# Side-chain swaps in an antibody Fv against a molybdopterin synthase subunit

The target was the molybdopterin synthase sulfur carrier subunit from Microbotryomycetes. Its modelled site combined hydrophobic strand and loop residues with an acidic loop and a helical arginine.

Target sequence: MNVLQITLLFFASVRTSLPSEPYSTTVSLPSDPTPYPISLLRQHLIEQVYPGNQEFKQALLKSAWSVDEEMVDESDEQRVMLKGGEIVCPIPPVSGG

Starting heavy (HC) and light (LC) variable domains: VH: EVQLVQSGAEVKKPGESLKISCKGSGYTITVILIGWVRQMPGKGLEWMGLIMPVNSDTEYSPSFQGQVTISADKSITTAYLQWSSLKASDTAMYYCARMNLKMLGPFDSWGQGTLVTVSS VL: DIVMTQTPLSSPVTLGQPASISCRSSQSLVDSNGRTLLSWLQQRPGQPPRLLIYEVSKLLSGVPDRFSGSGAGTDFTLKISRVEAEDVGVYYCMQNLQLPYTFGGGTKVEIK

Computed backbone of the complex, before any changes:
């Protein structure tokens, strides 16, 4: 089975919402659909990769995506496809001070 | 091609404030990370911290936490390094550099440096 | 903090001869995905640092192939197969596995 993988980078409230406060991890994408639309990624992370973490869920739901250093407009998420090998980063909003 | 252009050399007295800049150009990416590196005269390199201008997320080396402020303007093209009260020990060359996320964080583009001289 | 130790402090070489620079980290630089996050920088006299090599052995575009990097885990080496006059300067290893990023103390390559 060919498992497509991406690299997630974590910053700010997304990073601190995880117990080890990691800067990065590798995530295997579900094999269906291929290529994988980024619009499915939040739910996959919340439910399968980091289940039961309410703080992570809240931080991730407020975050925009970036793929390979480019911001993804929320309206484009269903059209942005992950093929494996991408650097994907949830970008949380600026915190108040 | 990522290019970083820093503000010019500064000669200051202890106690004065200073804000130096690093302006980026030559790229179309919207998520850029800028690190600041100090090089004291005749010494090696020290990582001071970084900023992601798009959301102003900052990280500081513990050695520099509380000693400087790293910021960026809202256009995401310029990062700043700032002292509220300079000390003679702040005399150094200061570089900004782009941290390349596709390479997992090395500094692949460097500014020309800003020499800061603080003398009583 | 990850401590990076370079040897030698100075490497005087005859033009056309090889140079070898060693870097040791206080802990493994291998990330959870098996990638080793060790980079090499060159600083020519009066110039800013320049990235030569990332991920131990990957040369940046435009870096001459007389430069090579090797190593694993905690022990790394930069080699210049035939030193040229333009190679004079200080070389630094750097780890980019975790913050704060840390540098080796530098190795001065000079022509004798």
């Amino acid at each position: 089975m060919n498992v497509l993988q991406i690299t997630l980078l974590f910053f700010a409230s997304v990073r601190t919402s995880l117990p080890s406060e990691p800067y990065s991890t590798t995530v295997s994408l579900p094999s269906d659909p291929t290529p994988y639309p980024i619009s499915l990624l939040r739910q996959h992370l919340i439910e399968q990769v980091y289940p039961g973490n309410q703080e992570f869920k809240q931080a991730l739901l407020k975050s925009a995506w970036s793929v390979d250093e480019e911001m993804v407009d929320e309206s484009d998420e269903q059209r942005v496809m992950l093929k494996g090998g991408e650097i994907v980063c949830p970008i949380p909003p600026v915190s108040g001070g | 091609e990522v290019q970083l252009v820093q503000s010019g050399a500064e000669v200051k007295k202890p106690g004065e404030s200073l804000k130096i800049s690093c302006k980026g150009s030559g790229y179309t990416i919207t998520v850029i990370l800028i690190g600041w590196v100090r090089q004291m005269p005749g010494k090696g390199l020290e990582w001071m911290g970084l900023i992601m201008p798009v959301n102003s997320d900052t990280e500081y080396s513990p050695s520099f936490q509380g000693q400087v402020t790293i910021s960026a303007d809202k256009s995401i093209t310029t990062a700043y390094l700032q002292w509220s009260s300079l000390k003679a020990s702040d005399t150094a060359m200061y570089y900004c550099a782009r941290m390349n996320l596709k390479m997992l964080g090395p500094f692949d583009s460097w500014g020309q440096g800003t020499l800061v001289t603080v003398s009583s | 903090d990850i401590v990076m130790t370079q040897t030698p402090l100075s490497s005087p070489v005859t033009l056309g001869q090889p140079a070898s620079i060693s870097c040791r980290s206080s802990q493994s630089l291998v990330d959870s995905n098996g990638r080793t996050l060790l980079s090499w920088l060159q600083q020519r006299p009066g110039q800013p640092p320049r990235l030569l090599i990332y991920e131990v052995s990957k040369l940046l575009s435009g870096v001459p192939d007389r430069f090579s990097g090797s190593g694993a885990g905690t022990d790394f080496t930069l080699k210049i197969s035939r030193v040229e006059a333009e190679d004079v300067g200080v070389y630094y290893c750097m780890q980019n596995l975790q913050l704060p990023y840390t540098f080796g103390g530098g190795t001065k390559v000079e022509i004798k």

Numbering ran sequentially along each chain, without an antibody scheme. Nothing was measured in a laboratory: every structure and outcome was computed. Each round was compared with the parent, the best design up to that point.

## Round 1

LC S32->D was predicted to match the parent and was not kept. The CDR-L1 serine had no consistent partner, and aspartate only grazed target S24 and T25, apparently too lightly to matter.

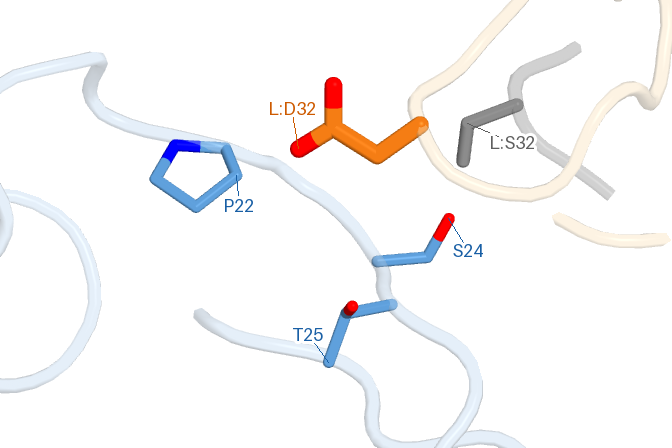
LC S32->D near target P22, S24 and T25, with the old side chain gray, the new one orange and target residues blue. These views use one predicted model apiece and draw its polar contacts as dashes; the text counts only contacts that most of the models share.

## Round 2

After HC L33->T, the modelled interface was plausibly as stable as before, and the parent stayed. The smaller CDR-H1 residue gave up leucine's contact with target F11, and HC I29 lost target E70. Both contacts seemed dispensable here.

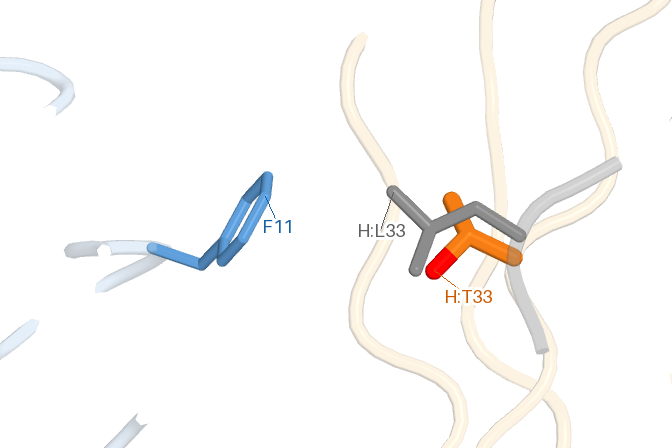
HC L33->T beside target F11.

## Round 3

Predicted binding deteriorated after HC N55->G/LC L99->F, and both swaps were dropped. In CDR-H2, N55 had rested against target I91 and hydrogen-bonded to the target P92 backbone, while L99 in CDR-L3 had met target Y23. The variant could not be placed reliably, and neither swap could be blamed individually.

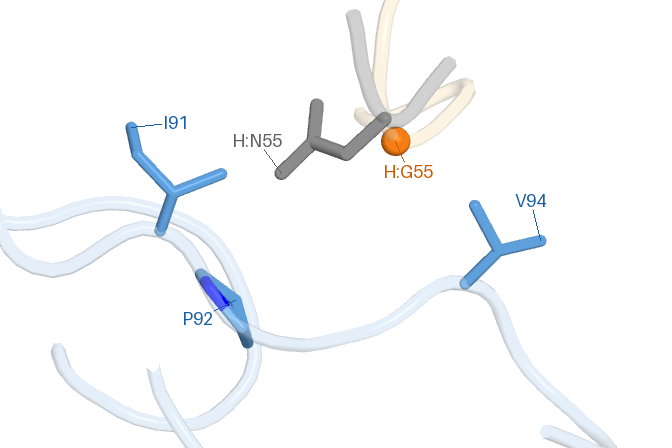
HC N55->G with target I91, P92 and V94.

## Round 4

HC K102->L boosted predicted affinity and was carried forward. This CDR-H3 lysine had lain against target D68 and E69 without forming a salt bridge. Leucine kept those contacts and also reached target I87, suggesting that hydrophobic packing was worth more here than positive charge, despite the acidic neighbours.

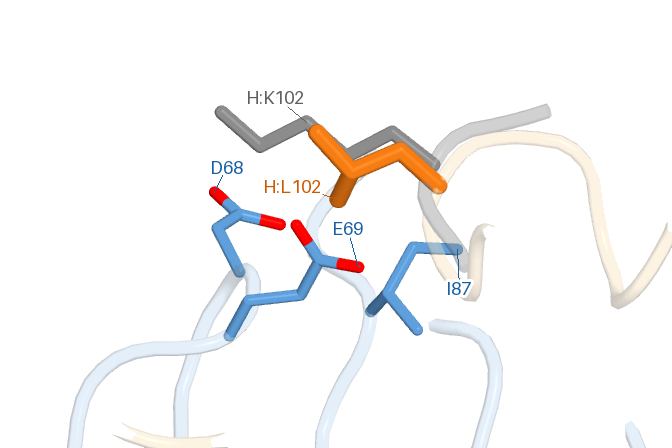
HC K102->L with target D68, E69 and I87.

## Round 5

Computed affinity decreased following HC I32->T/LC S32->D, so the pair was discarded. Neither residue at HC 32 engaged the target steadily, and LC 32 merely shifted a faint contact from target T25 to S24. However, HC I29 lost its packing against target E69, and HC T30 lost hydrogen bonds to target E69 and E70, suggesting a disturbed CDR-H1.

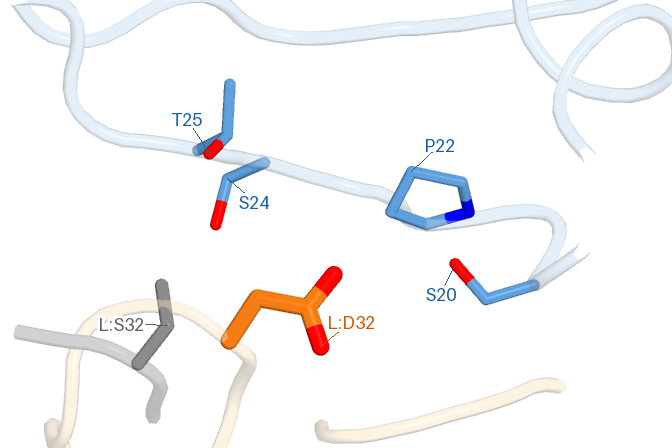
LC S32->D near target S20, P22, S24 and T25.

## Round 6

The HC I29->L mutant was expected to bind less avidly than the parent and was set aside. Isoleucine had sat against target E69 and E70, which leucine only skimmed. HC V31 gained target S66, but HC T30 lost hydrogen bonds to the backbone of target E69 and M71. The altered branching may have displaced CDR-H1.

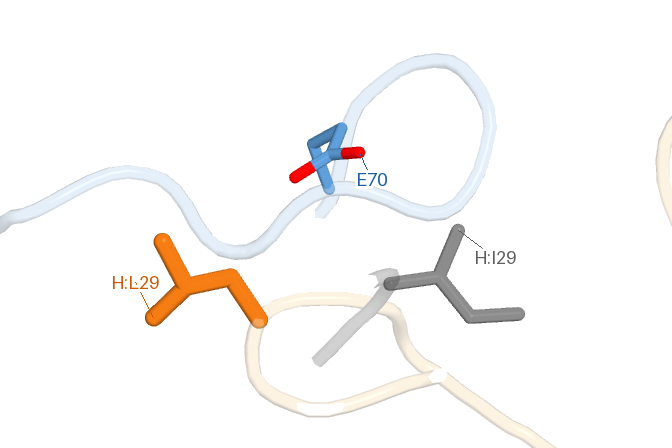
HC I29->L near target E70, with the old binder laid onto the new pose.

## Round 7

HC M52->I was predicted to underperform the parent by a wide margin and was rejected. The CDR-H2 methionine had spanned target F11 and I91. A shorter, beta-branched residue may fit that patch poorly, although no dependable pose emerged to confirm this.

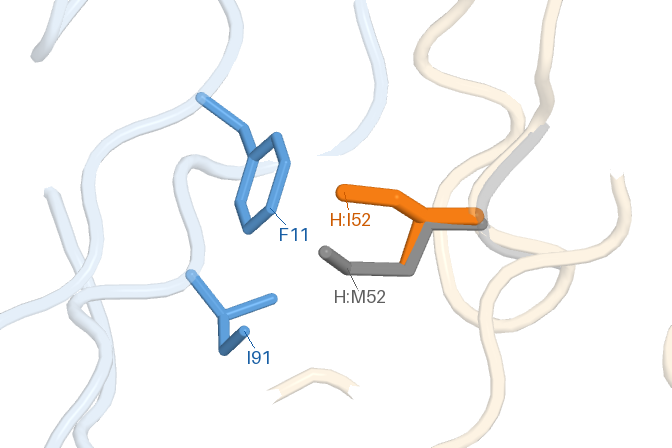
HC M52->I with target F11 and I91, the variant laid onto the parent's pose.

## Round 8

HC L101->M left the modelled interface about as stable as before and was not adopted. This CDR-H3 position traded target F11 for C89, while keeping its packing against target L9 and E69 and its backbone hydrogen bond to the latter. The similarly sized hydrophobic residues appeared interchangeable.

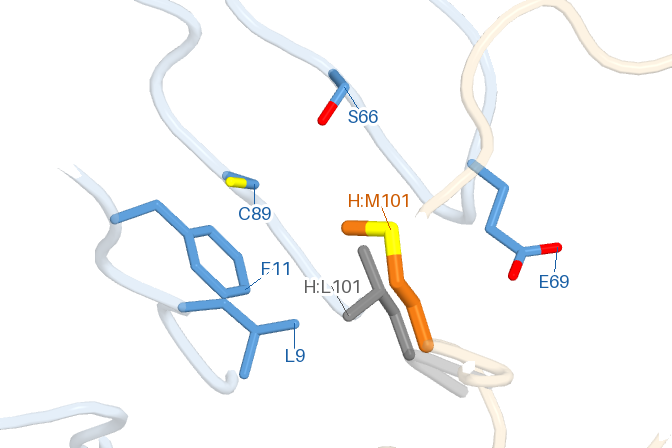
HC L101->M among target L9, F11, S66, E69 and C89.

## Round 9

Computed binding deteriorated after HC L101->Y, so leucine remained. Tyrosine added packing against target I87 and C89 and hydrogen bonds to target S66 and the C89 backbone, while LC N33 gained a bond to the target T26 backbone. Yet contact with target F11 and the backbone bond to target E69 disappeared. Methionine had shed F11 harmlessly, making the lost bond or the ring's bulk the likelier cause.

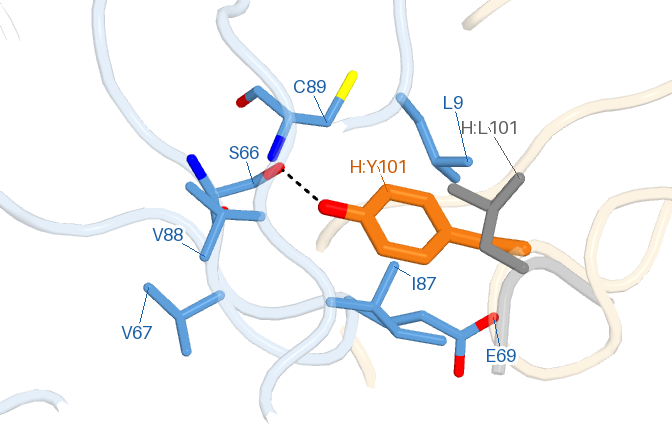
HC L101->Y among target L9, S66, E69, I87 and C89.

## Round 10

HC L33->W severely compromised predicted affinity and was dropped. Leucine had leaned on target F11, whereas the tryptophan variant had no trustworthy placement. Since threonine had been tolerated, lack of room for the large ring was a plausible reason.

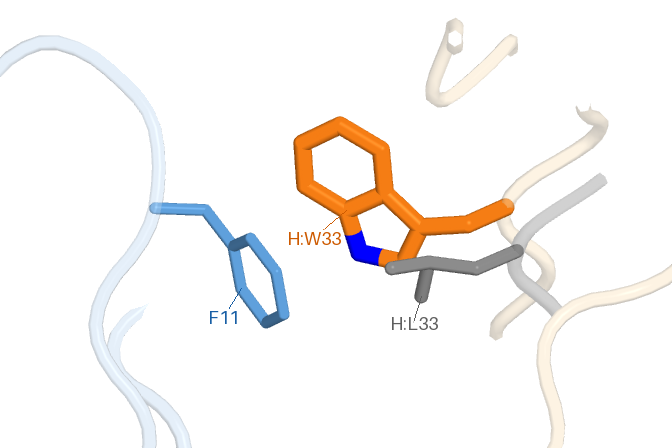
HC L33->W beside target F11.

## Round 11

Expected affinity fell following HC T30->K, and the parent stood. Threonine had hydrogen-bonded along target E69, E70 and M71, but lysine only brushed E70. HC I29 also lost target E69, although LC S32 gained a bond to the target T26 backbone. Complementary charge apparently could not replace a short polar residue's close fit.

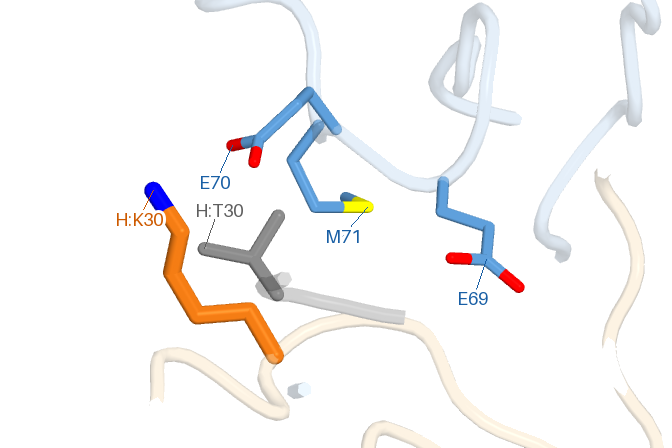
HC T30->K with target E69, E70 and M71.

## Round 12

The LC L99->T mutant was expected to bind much as the parent did and was not retained. Threonine preserved the packing and backbone hydrogen bond with target Y23 and added a side-chain bond to it. Elsewhere, LC N33 gained a bond to the target T26 backbone, and HC E59 lost its bond to target A12. These changes may have offset each other.

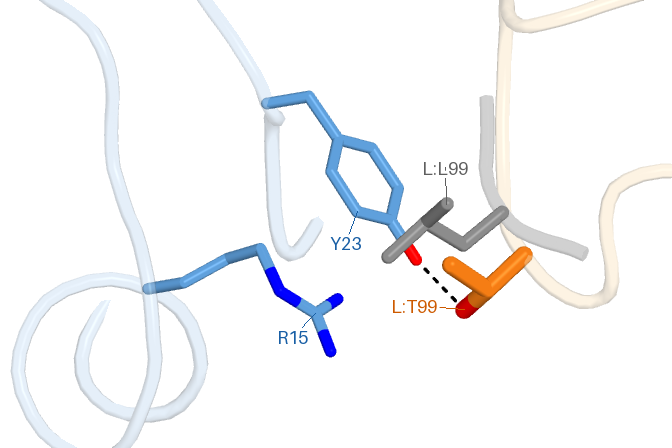
LC L99->T with target R15 and Y23.

## Round 13

HC M52->F underperformed the parent in the predictions and was discarded. Phenylalanine still met target I91 but lost target F11. Together with the isoleucine result, this suggested that reaching both depended on methionine's flexible, unbranched chain.

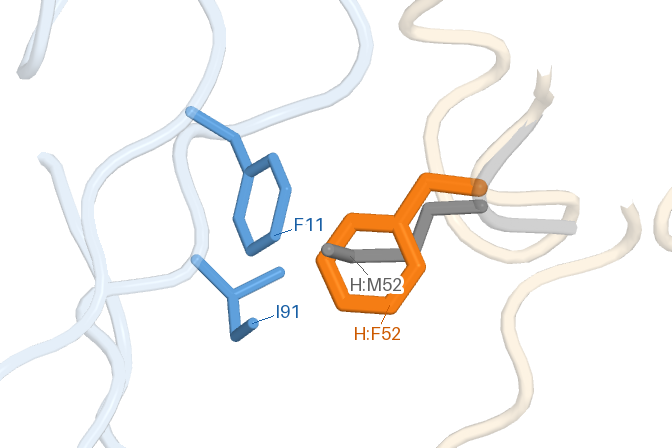
HC M52->F with target F11 and I91.

## Round 14

With LC S32->D alone on the current parent, the modelled interface was plausibly just as stable, and serine stayed. Serine had lightly touched target T25, and aspartate grazed both S24 and T25. This implicated HC I32->T, alone or through the combination, in the round 5 decline.

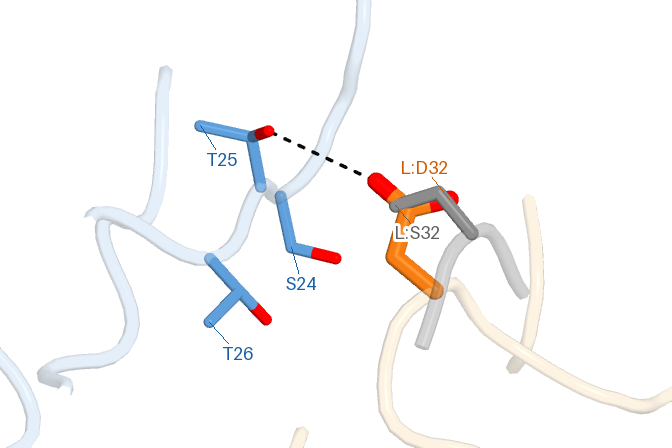
LC S32->D near target S24, T25 and T26.

## Round 15

Predicted binding improved after HC L33->P/LC L97->Y, and this variant became the parent. Proline maintained contact with target F11, while tyrosine extended a marginal contact with target Y23 to P22. HC V31, I32 and M99 gained packing against target S66, E69 and F11, respectively, as HC T30 lost hydrogen bonds to target E69, E70 and M71. Proline may have reshaped CDR-H1, but neither swap was tested alone, so the gain belonged to the pair.

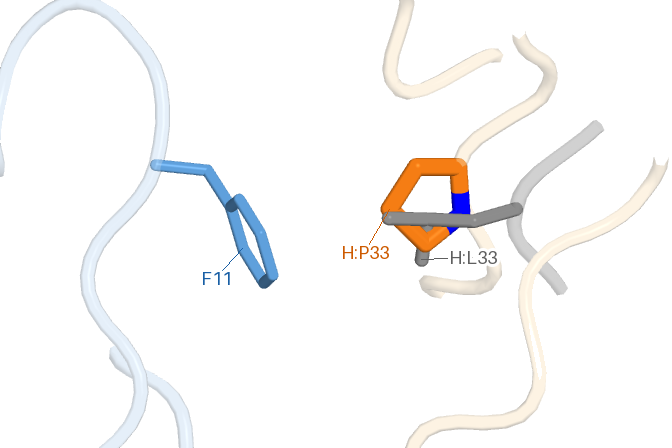
HC L33->P beside target F11.

## Round 16

LC L60->F spared predicted affinity but was not carried forward. Neither side chain at this CDR-L2 position made lasting contact with the target, which probably explained the indifference.

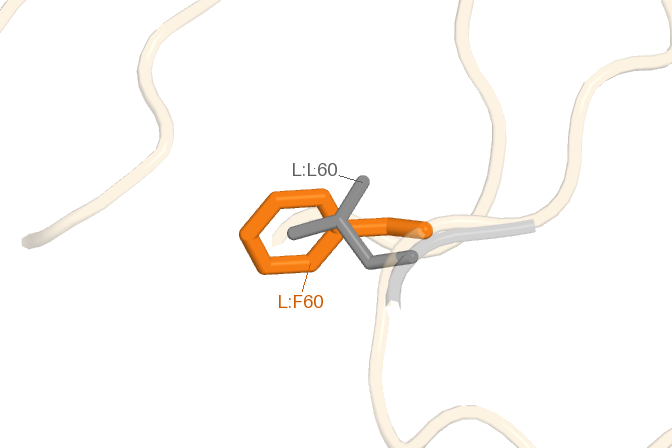
LC L60->F, with no target residue close enough to be drawn.

## Round 17

Computed affinity increased greatly following LC Y101->F, which entered the parent. Removing the hydroxyl in CDR-L3 eliminated a hydrogen bond to target Y23 but preserved the ring's packing there, and LC L99 gained contact with target R15. The hydroxyl may have cost more to bury than its bond repaid, or prevented closer seating.

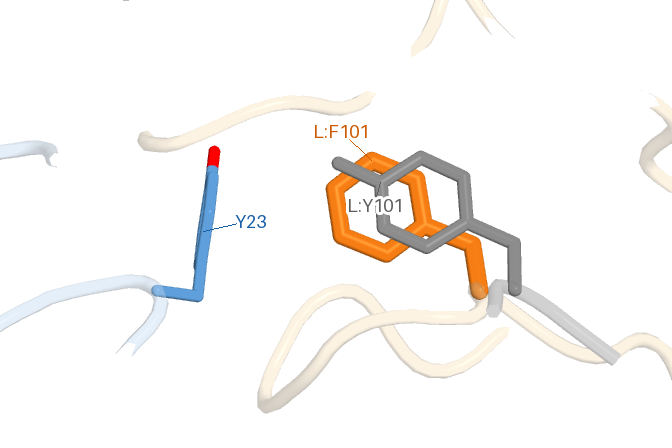
LC Y101->F beside target Y23.

## Round 18

The HC I29->L mutant was expected to bind about as well as the parent and was not kept. Isoleucine now only skirted target E69 and E70, while leucine settled against E69. The swap had hurt in round 6, but the HC T30 bonds it disrupted then had already gone in round 15, probably leaving less to lose.

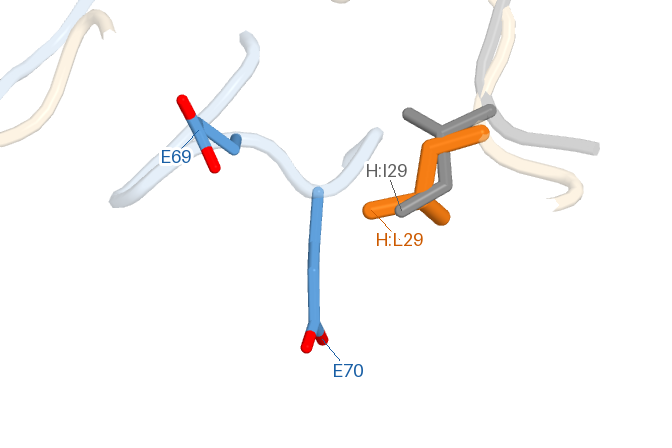
HC I29->L with target E69 and E70.

## The resulting design

The best design, from round 17, carried HC L33->P/HC K102->L/LC L97->Y/LC Y101->F. It had a confidently modelled interface and was predicted to bind far better than the starting Fv.

Final sequence: VH: EVQLVQSGAEVKKPGESLKISCKGSGYTITVIPIGWVRQMPGKGLEWMGLIMPVNSDTEYSPSFQGQVTISADKSITTAYLQWSSLKASDTAMYYCARMNLLMLGPFDSWGQGTLVTVSS VL: DIVMTQTPLSSPVTLGQPASISCRSSQSLVDSNGRTLLSWLQQRPGQPPRLLIYEVSKLLSGVPDRFSGSGAGTDFTLKISRVEAEDVGVYYCMQNYQLPFTFGGGTKVEIK

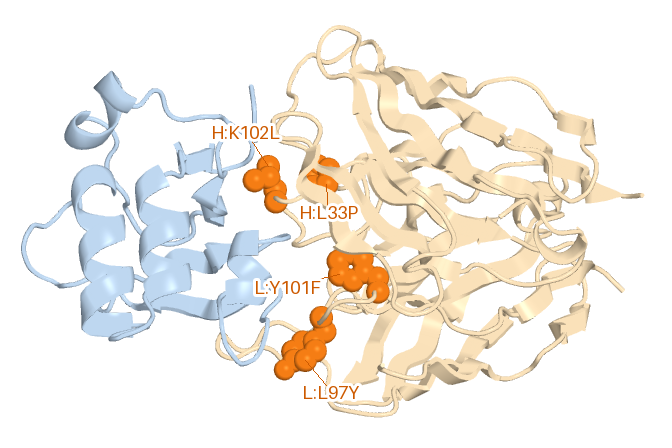
The whole final complex, with the target pale blue, the binder pale orange and side chains differing from the start as orange spheres.

## What the target wanted from a binder

The predictions favored well-fitted hydrophobic side chains. HC L50, M52, M99 and L101 gathered around target F11, with methionine preferred at HC 52 and leucine or methionine at HC 101. Even the target's acidic loop was met largely by aliphatic residues, HC V31, I32, L101 and L102, alongside a hydrogen bond from the HC L101 backbone to target E69. At target Y23, phenylalanine was strongly preferred to tyrosine at LC 101, while LC 99 accepted leucine or threonine. HC P33 and LC Y97 were favored as a pair.

Polar contacts completed the modelled interface, although their individual worth was not established. HC E59 formed a salt bridge with target R15, and HC N55, LC S32 and LC R35 hydrogen-bonded to target P92, T26 and T7, respectively.

The predictions argued against the bulky aromatics tried at HC 33, 52 and 101, isoleucine at HC 52, and lysine facing the acidic loop at HC 30 or 102. Fit appeared to matter more than opposite charge or extra hydrogen bonds, and tolerance at HC 29 depended on the swaps already present.